Biochemist: A glutamate juts from a loop at this site, close to exposed leucines and a methionine. The target is a peptidase S24/S26A/S26B/S26C domain-containing protein from a Chitinophagaceae bacterium, and the binder is a nanobody.

Target: MLINLAFKMPAMNQISEIAHTVNRELATGNSSTRLLKMNGSSMVADGIKDGDILIVEENFKEVNGKIILARLEGMLLVRRMELQGRRMRLLSGGNYFAPLEVDPYADFKILGIVQFVMHPL

Starting nanobody: EVQLVESGGGLVQAGGSLRLSCAASGFTVSRAYTYWYRQAPGKEREWVAAIRSSGRTYYADSVKGRFTISRDNSKNTVYLQMNSLKPEDTAVYYCNVIYSEGGGPAIDYWGQGTQVTVSS

Modelled complex:
Amino acid sequence: MLINLAFKMPAMNQISEIAHTVNRELATGNSSTRLLKMNGSSMVADGIKDGDILIVEENFKEVNGKIILARLEGMLLVRRMELQGRRMRLLSGGNYFAPLEVDPYADFKILGIVQFVMHPL
Amino acid sequence: EVQLVESGGGLVQAGGSLRLSCAASGFTVSRAYTYWYRQAPGKEREWVAAIRSSGRTYYADSVKGRFTISRDNSKNTVYLQMNSLKPEDTAVYYCNVIYSEGGGPAIDYWGQGTQVTVSS
């Protein structure tokens, strides 16, 4: 599924040129890579700042320990996945942000893995 | 503009109760995740309680059974009822909200905090 323009690329004149170049180079012959703009500071400790461009791969296998794009109970989130036995949590960077428990039966879907981050100038 | 205003803090004796309020404007609390955090002097900020858009609630182990988070959608306000307060609950309490707008990834907002002091 495309995470295409539903995320609405902001400031197309400056981000769109970088995004198109990277997308072509990373997704040659492949439509599974998407770009989106990061909102907020929840992942700063992991090197992702507000306004960064995330390169998201929609074809993925292993998610544990990876930074993912996910929908949880209607909320679109960029978080680190933590799997420990049957317990699944979505982590923010840093130790003071609350983990998000993914309860059994929660409306939860992993949309992709964040593979690269671009800091626009 | 999103704004979060905490209130309800104060001085209370151990064993007492307080109810904190987080009044929100600029978004609808029923469509957001709302957290209460606290920060004691010299300590790191820590989460205390959460209520998700679904209405599901979550608590840190240190407050389970004593604190209750709730939401009043008609007043666009989230509450933290704190019972059986202990001196170690003394902290500035912050309201934090996470929500998605326009189909993009969720962003977080913070209130300015309200002081809770529990005396022995």
């Amino acid at each position: 599924m495309l995470i295409n323009l539903a995320f609405k690329m902001p400031a197309m004149n400056q981000i769109s040129e970088i995004a198109h170049t990277v997308n072509r180079e990373l997704a040659t012959g492949n439509s599974s890579t998407r770009l989106l703009k990061m909102n907020g500071s929840s992942m700063v400790a992991d090197g992702i700042k507000d306004g960064d461009i995330l390169i998201v791969e929609e074809n993925f296998k292993e998610v544990n320990g990876k930074i993912i794009l996910a929908r949880l109970e209607g909320m679109l989130l960029v978080r680190r996945m933590e799997l420990q036995g049957r317990r699944m949590r979505l982590l923010s960077g840093g130790n003071y942000f609350a983990p998000l428990e993914v309860d059994p039966y929660a409306d939860f879907k992993i949309l992709g893995i964040v593979q690269f981050v671009m800091h626009p100038l | 503009e999103v704004q979060l205003v905490e209130s309800g803090g104060g001085l209370v004796q151990a064993g007492g109760s307080l109810r904190l309020s987080c009044a929100a404007s600029g978004f609808t609390v029923s469509r957001a995740y709302t957290y209460w955090y606290r920060q004691a002097p010299g300590k790191e900020r820590e989460w205390v309680a959460a209520i998700r858009s679904s209405g599901r609630t979550y608590y840190a182990d240190s407050v389970k059974g004593r604190f209750t988070i709730s939401r009043d959608n008609s007043k666009n306000t989230v509450y933290l009822q704190m019972n059986s307060l202990k001196p170690e609950d003394t902290a500035v309490y912050y309201c934090n909200v996470i929500y998605s707008e326009g189909g993009g990834p969720a962003i977080d907002y913070w209130g300015q905090g309200t002081q809770v002091t529990v005396s022995s």

Structural biologist: That glutamate is the target's E73. Every complex here is a model, and every binding outcome a prediction drawn from it. Nanobody numbering is simply sequential.

Biochemist: What do the nanobody substitutions Y33F and I107K do?

Structural biologist: Y33, in CDR1, hydrogen-bonds to the target's L72 backbone and rests on M75 and L100; I107, in CDR3, touches target N39 and G40. The variant is a far better predicted binder and becomes the working design. F33 nestles against L72, E73, M75 and L100, while K107 keeps the same neighbors. A plain ring may suit this greasy patch, though either substitution could be responsible.

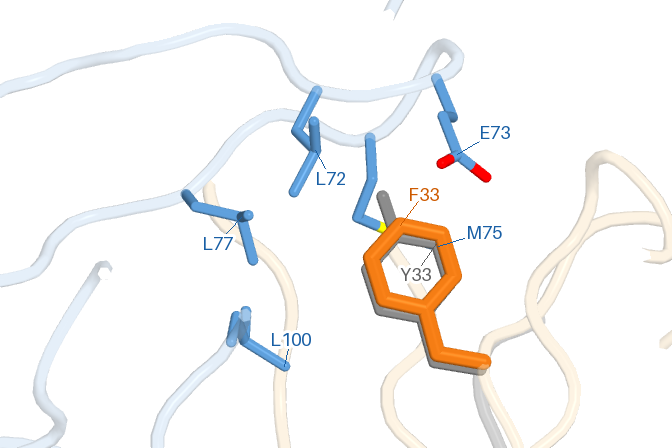
Y33F near target L72, E73, M75 and L100, with the old side chain gray, the new orange and target residues blue. Throughout, dashed lines are the polar contacts of just the one model drawn; a bond that most other predictions lack is treated as absent in the text.

Biochemist: And Y35A, also in CDR1?

Structural biologist: Y35 lies against target A98 and L100. Predicted binding is about the same, so the working design stands. Alanine makes no lasting contact, suggesting the ring contributes little.

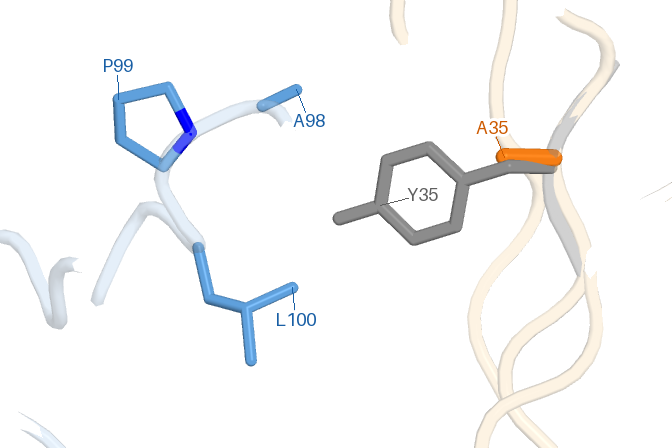
Y35A beside target A98, P99 and L100.

Biochemist: What about F33S with R52N?

Structural biologist: F33 covers the greasy patch; R52, in CDR2, pairs with target E73 and hydrogen-bonds to the E101 backbone. This is a far poorer predicted binder and is dropped. No reliable arrangement emerges, perhaps because both short side chains fall shy of their partners.

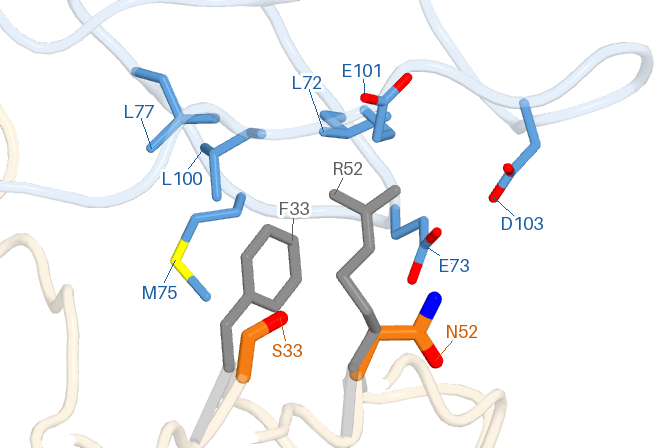
F33S and R52N overlaid on the earlier pose, near target E73, M75, L100 and E101.

Biochemist: Suppose we take S54D and D108I?

Structural biologist: S54, in CDR2, hydrogen-bonds to target E73, and D108, in CDR3, forms a salt bridge with R79 and touches F97. The pair gives a far poorer predicted binder, which is set aside. Its placement is uncertain. Aspartate might repel E73, and isoleucine cannot pair with R79.

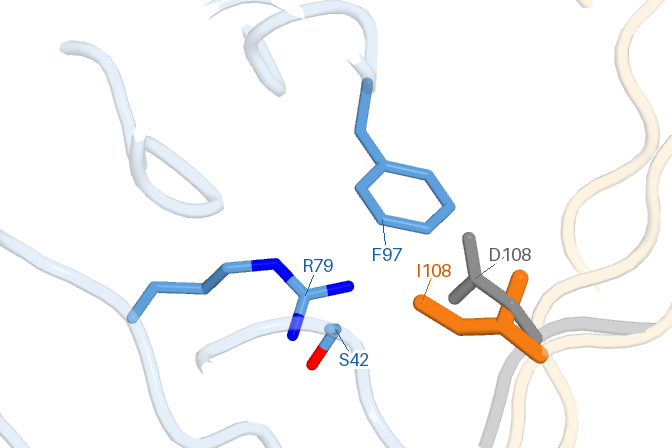
D108I superimposed on the earlier pose, by target S42, R79 and F97.

Biochemist: How do Y99F and A106V fare in CDR3?

Structural biologist: Y99 only grazes target M75; A106 leans on it and bonds backbone to backbone with L76. The variant is a poorer predicted binder and is not kept. F99 remains peripheral and V106 adds L77, but the nanobody's K107 loses target N39. Valine may nudge the loop, though its effect is not isolated.

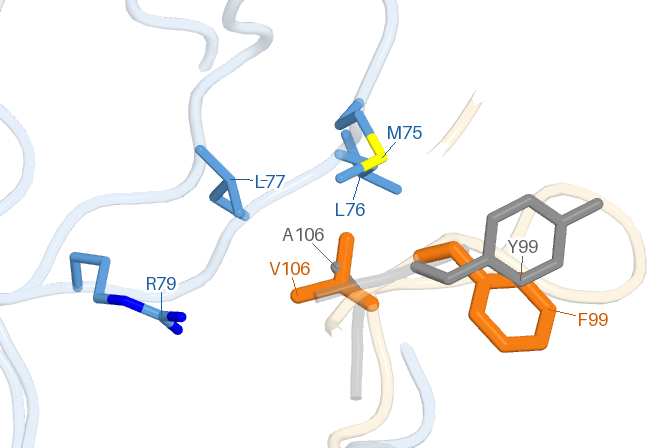
A106V and Y99F near target M75, L76 and L77.

Biochemist: What comes of S53T in CDR2?

Structural biologist: S53 hydrogen-bonds to the target's E73 backbone. Threonine makes a better predicted binder, and this becomes the working design. The same bond persists, so contacts offer no explanation; the branched side chain might steady the loop.

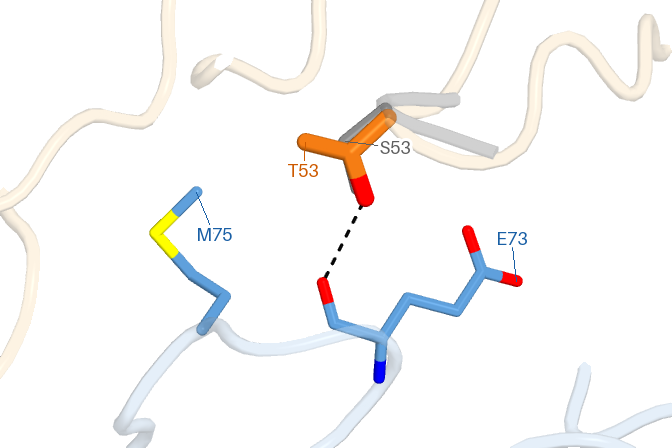
S53T next to target E73 and M75.

Biochemist: And R52Y?

Structural biologist: R52 now forms salt bridges with target E73 and D103, besides bonding to the E101 backbone. As a predicted binder the variant is comparable, and arginine stays. Tyrosine still touches E73 and bonds to E101, while the nanobody's R56 picks up E73, possibly compensating for the missing charge.

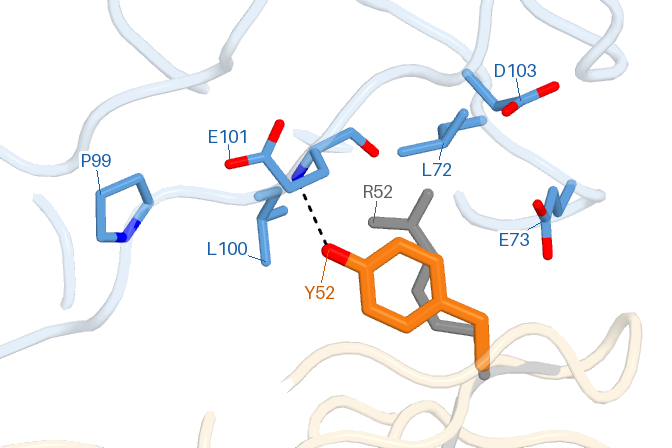
R52Y among target E73, E101 and D103.

Biochemist: What happens with F33Y and D108P?

Structural biologist: F33 occupies its patch, and D108 rests on target F97. The result is a poorer predicted binder, so neither is adopted. P108 still touches F97. Y33 regains the L72 bond but loses packing on L72 and E73, and the nanobody's S54 loses its backbone bond to E73. That fits a preference for phenylalanine, although proline may also cost something.

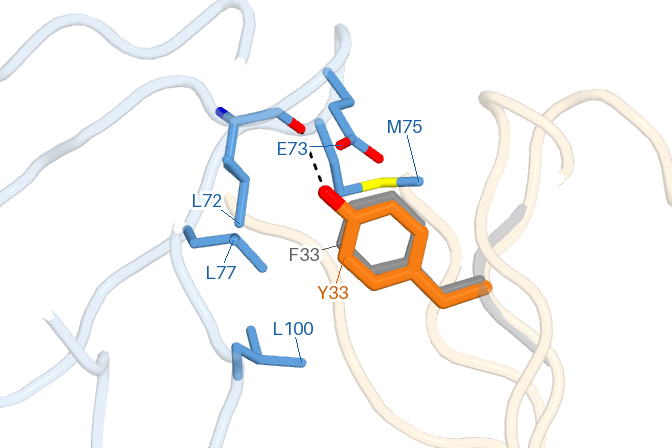
F33Y against target L72, E73, M75 and L100.

Biochemist: How about F33S with Y58K?

Structural biologist: F33 sits as before; Y58, in CDR2, lies against target D103 and hydrogen-bonds to it. This variant is a far poorer predicted binder and is discarded. The model settles on no dependable pose. Losing both rings probably removes too much contact surface.

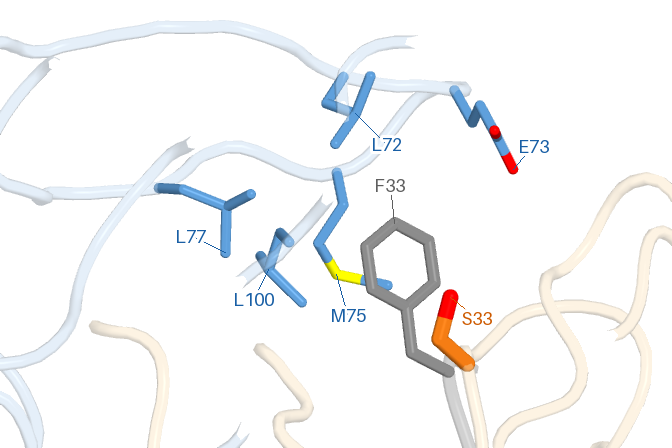
F33S placed on the earlier pose, near target L72, M75 and L100.

Biochemist: And F33R with P105W?

Structural biologist: F33 meets the greasy patch, while P105, in CDR3, touches target L36 and V78 and bonds through its backbone to N39. Together the substitutions make a poorer predicted binder, leaving the working design unchanged. R33 pairs with E73 and D103 but abandons M75 and L100, and W105 spreads across the hydrophobic strands. The nanobody shifts and its framework loosens around target A98, which may outweigh the added contacts.

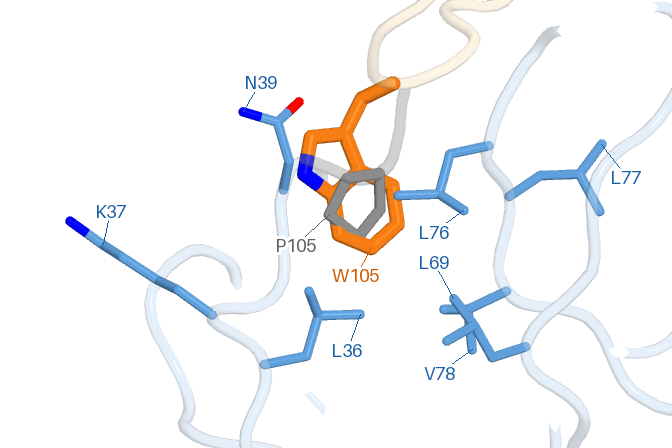
P105W by target L36, N39, L69, L76, L77 and V78.

Biochemist: What of Y35W and Y99Q?

Structural biologist: Y35 contacts target A98 and L100, and Y99 skims M75. The variant is neither a better nor a poorer predicted binder, and is not retained. Both replacements keep those contacts, suggesting tolerant positions.

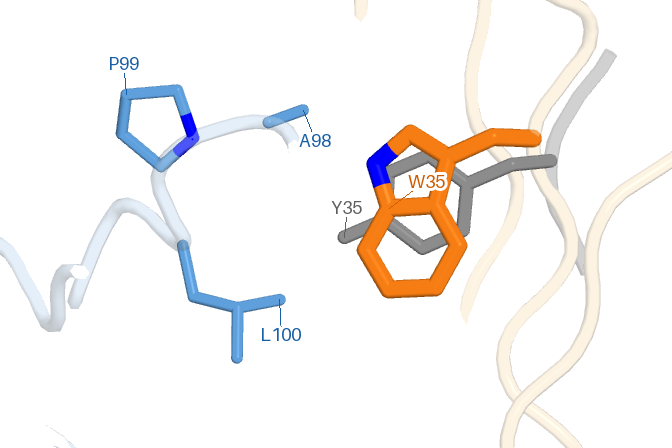
Y35W alongside target A98, P99 and L100.

Biochemist: Then Y35V with S100E?

Structural biologist: Y35 still lies on target A98 and L100; S100, in CDR3, hardly reaches M75. Here we get a better predicted binder, the new working design. V35 just brushes A98, while the nanobody's E100 forms a salt bridge with target R71 and hydrogen-bonds to the L76 backbone. Since other changes at 35 matter little, glutamate is the likelier contributor, though it is never tried alone.

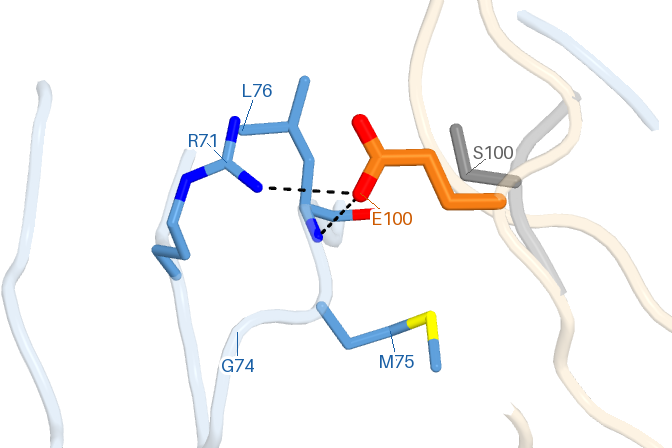
S100E near target R71, M75 and L76.

Biochemist: What does Y58S do?

Structural biologist: Y58 lies against target E101 and D103, hydrogen-bonding to the latter. Serine yields a far poorer predicted binder, so tyrosine stays. S58 holds no stable contact, and the framework's Y37 loses target Y96 and F97. The tyrosine appears to help seat the whole nanobody.

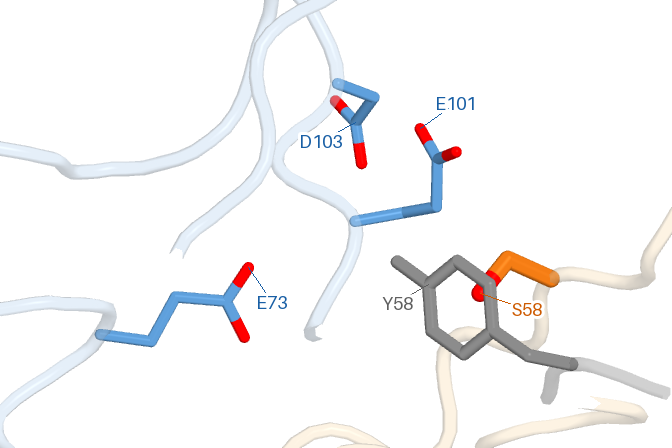
Y58S by target E73, E101 and D103.

Biochemist: And Y58M with G102N?

Structural biologist: Y58 has those same partners, and G102, in CDR3, lightly touches target N39. The variant is a poorer predicted binder and is passed over. M58 moves to target P99, and N102 finds no regular partner. Methionine offers bulk but no hydroxyl for D103, a plausible cause, though losing glycine's flexibility could contribute.

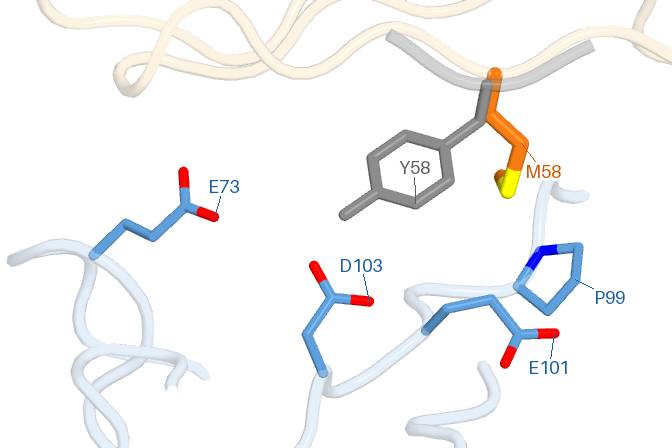
Y58M near target P99, E101 and D103.

Biochemist: Where do F33D and P105S lead?

Structural biologist: F33 holds its patch, and P105 now nestles among target L36, M38, L76, L77 and V78. They lead to a far poorer predicted binder, which is dropped. No trustworthy pose is found. Both hydrophobic contacts presumably suffer, and aspartate would put negative charge beside E73.

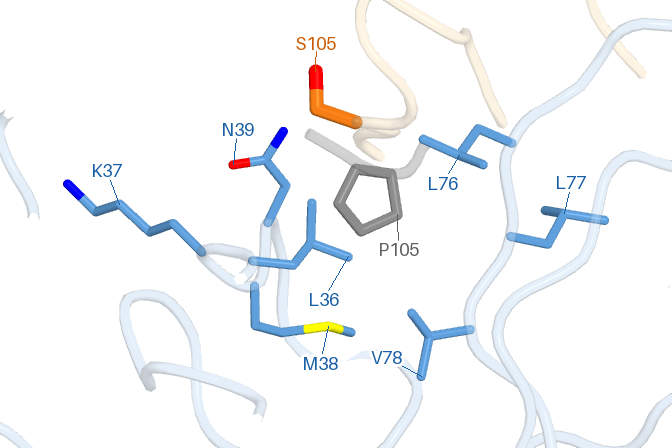
P105S mapped onto the earlier pose, by target L36, M38, L76 and V78.

Biochemist: What about Y99F with P105D?

Structural biologist: Y99 brushes target M75, and P105 sits in that hydrophobic cluster. This is a poorer predicted binder, and the working design stands. F99 changes little; D105 hydrogen-bonds to N39 but loses L36, M38 and L76. A charge probably suits this surface badly, although Y99F appears only in poorer variants and cannot be cleared.

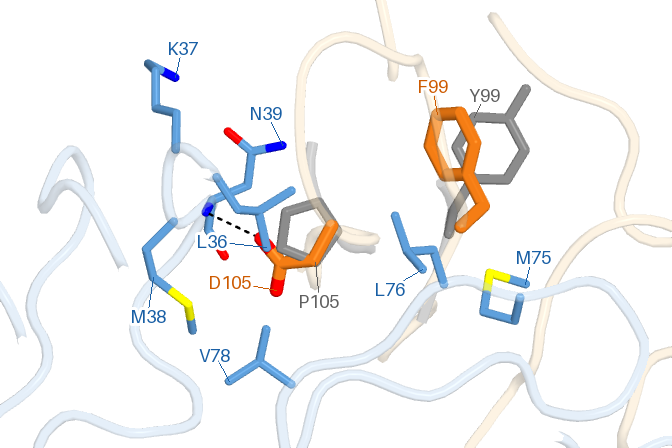
P105D and Y99F near target L36, N39, M75 and V78.

Biochemist: Which design comes out best overall?

Structural biologist: The one carrying Y33F, Y35V, S53T, S100E and I107K. It is a far better predicted binder than the start, with a confidently modeled interface.

Final nanobody: EVQLVESGGGLVQAGGSLRLSCAASGFTVSRAFTVWYRQAPGKEREWVAAIRTSGRTYYADSVKGRFTISRDNSKNTVYLQMNSLKPEDTAVYYCNVIYEEGGGPAKDYWGQGTQVTVSS

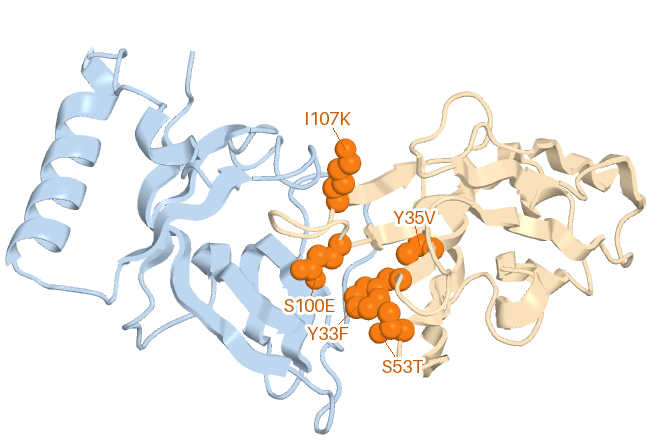
The final complex, with the target pale blue, the binder pale orange and side chains that differ from the start as orange spheres.

Biochemist: So what does this target want from a binder?

Structural biologist: The predictions favor phenylalanine at nanobody position 33, against target L72, M75 and L100, and tyrosine at 58, against E101 and D103. Around target E73 they favor threonine at 53 and hydrogen-bonding serine at 54, with arginine or tyrosine at 52. In CDR3 they favor glutamate at 100 for target R71, compact proline at 105 on the hydrophobic strands, and alanine at 106 pairing with the L76 backbone. Lysine at 107 accompanies a large gain, but its share is unknown. The framework's Y37, R45, W47 and W110 cover the target loop from Y96 to P99, while nanobody position 35 accepts small or large side chains.

The clearest thing to avoid is shrinking Y58. With less certainty, since these substitutions come in pairs, the predictions also disfavor small polar or charged residues at 33 and 105, extra bulk at 105 or 106, and an acid facing the target's E73.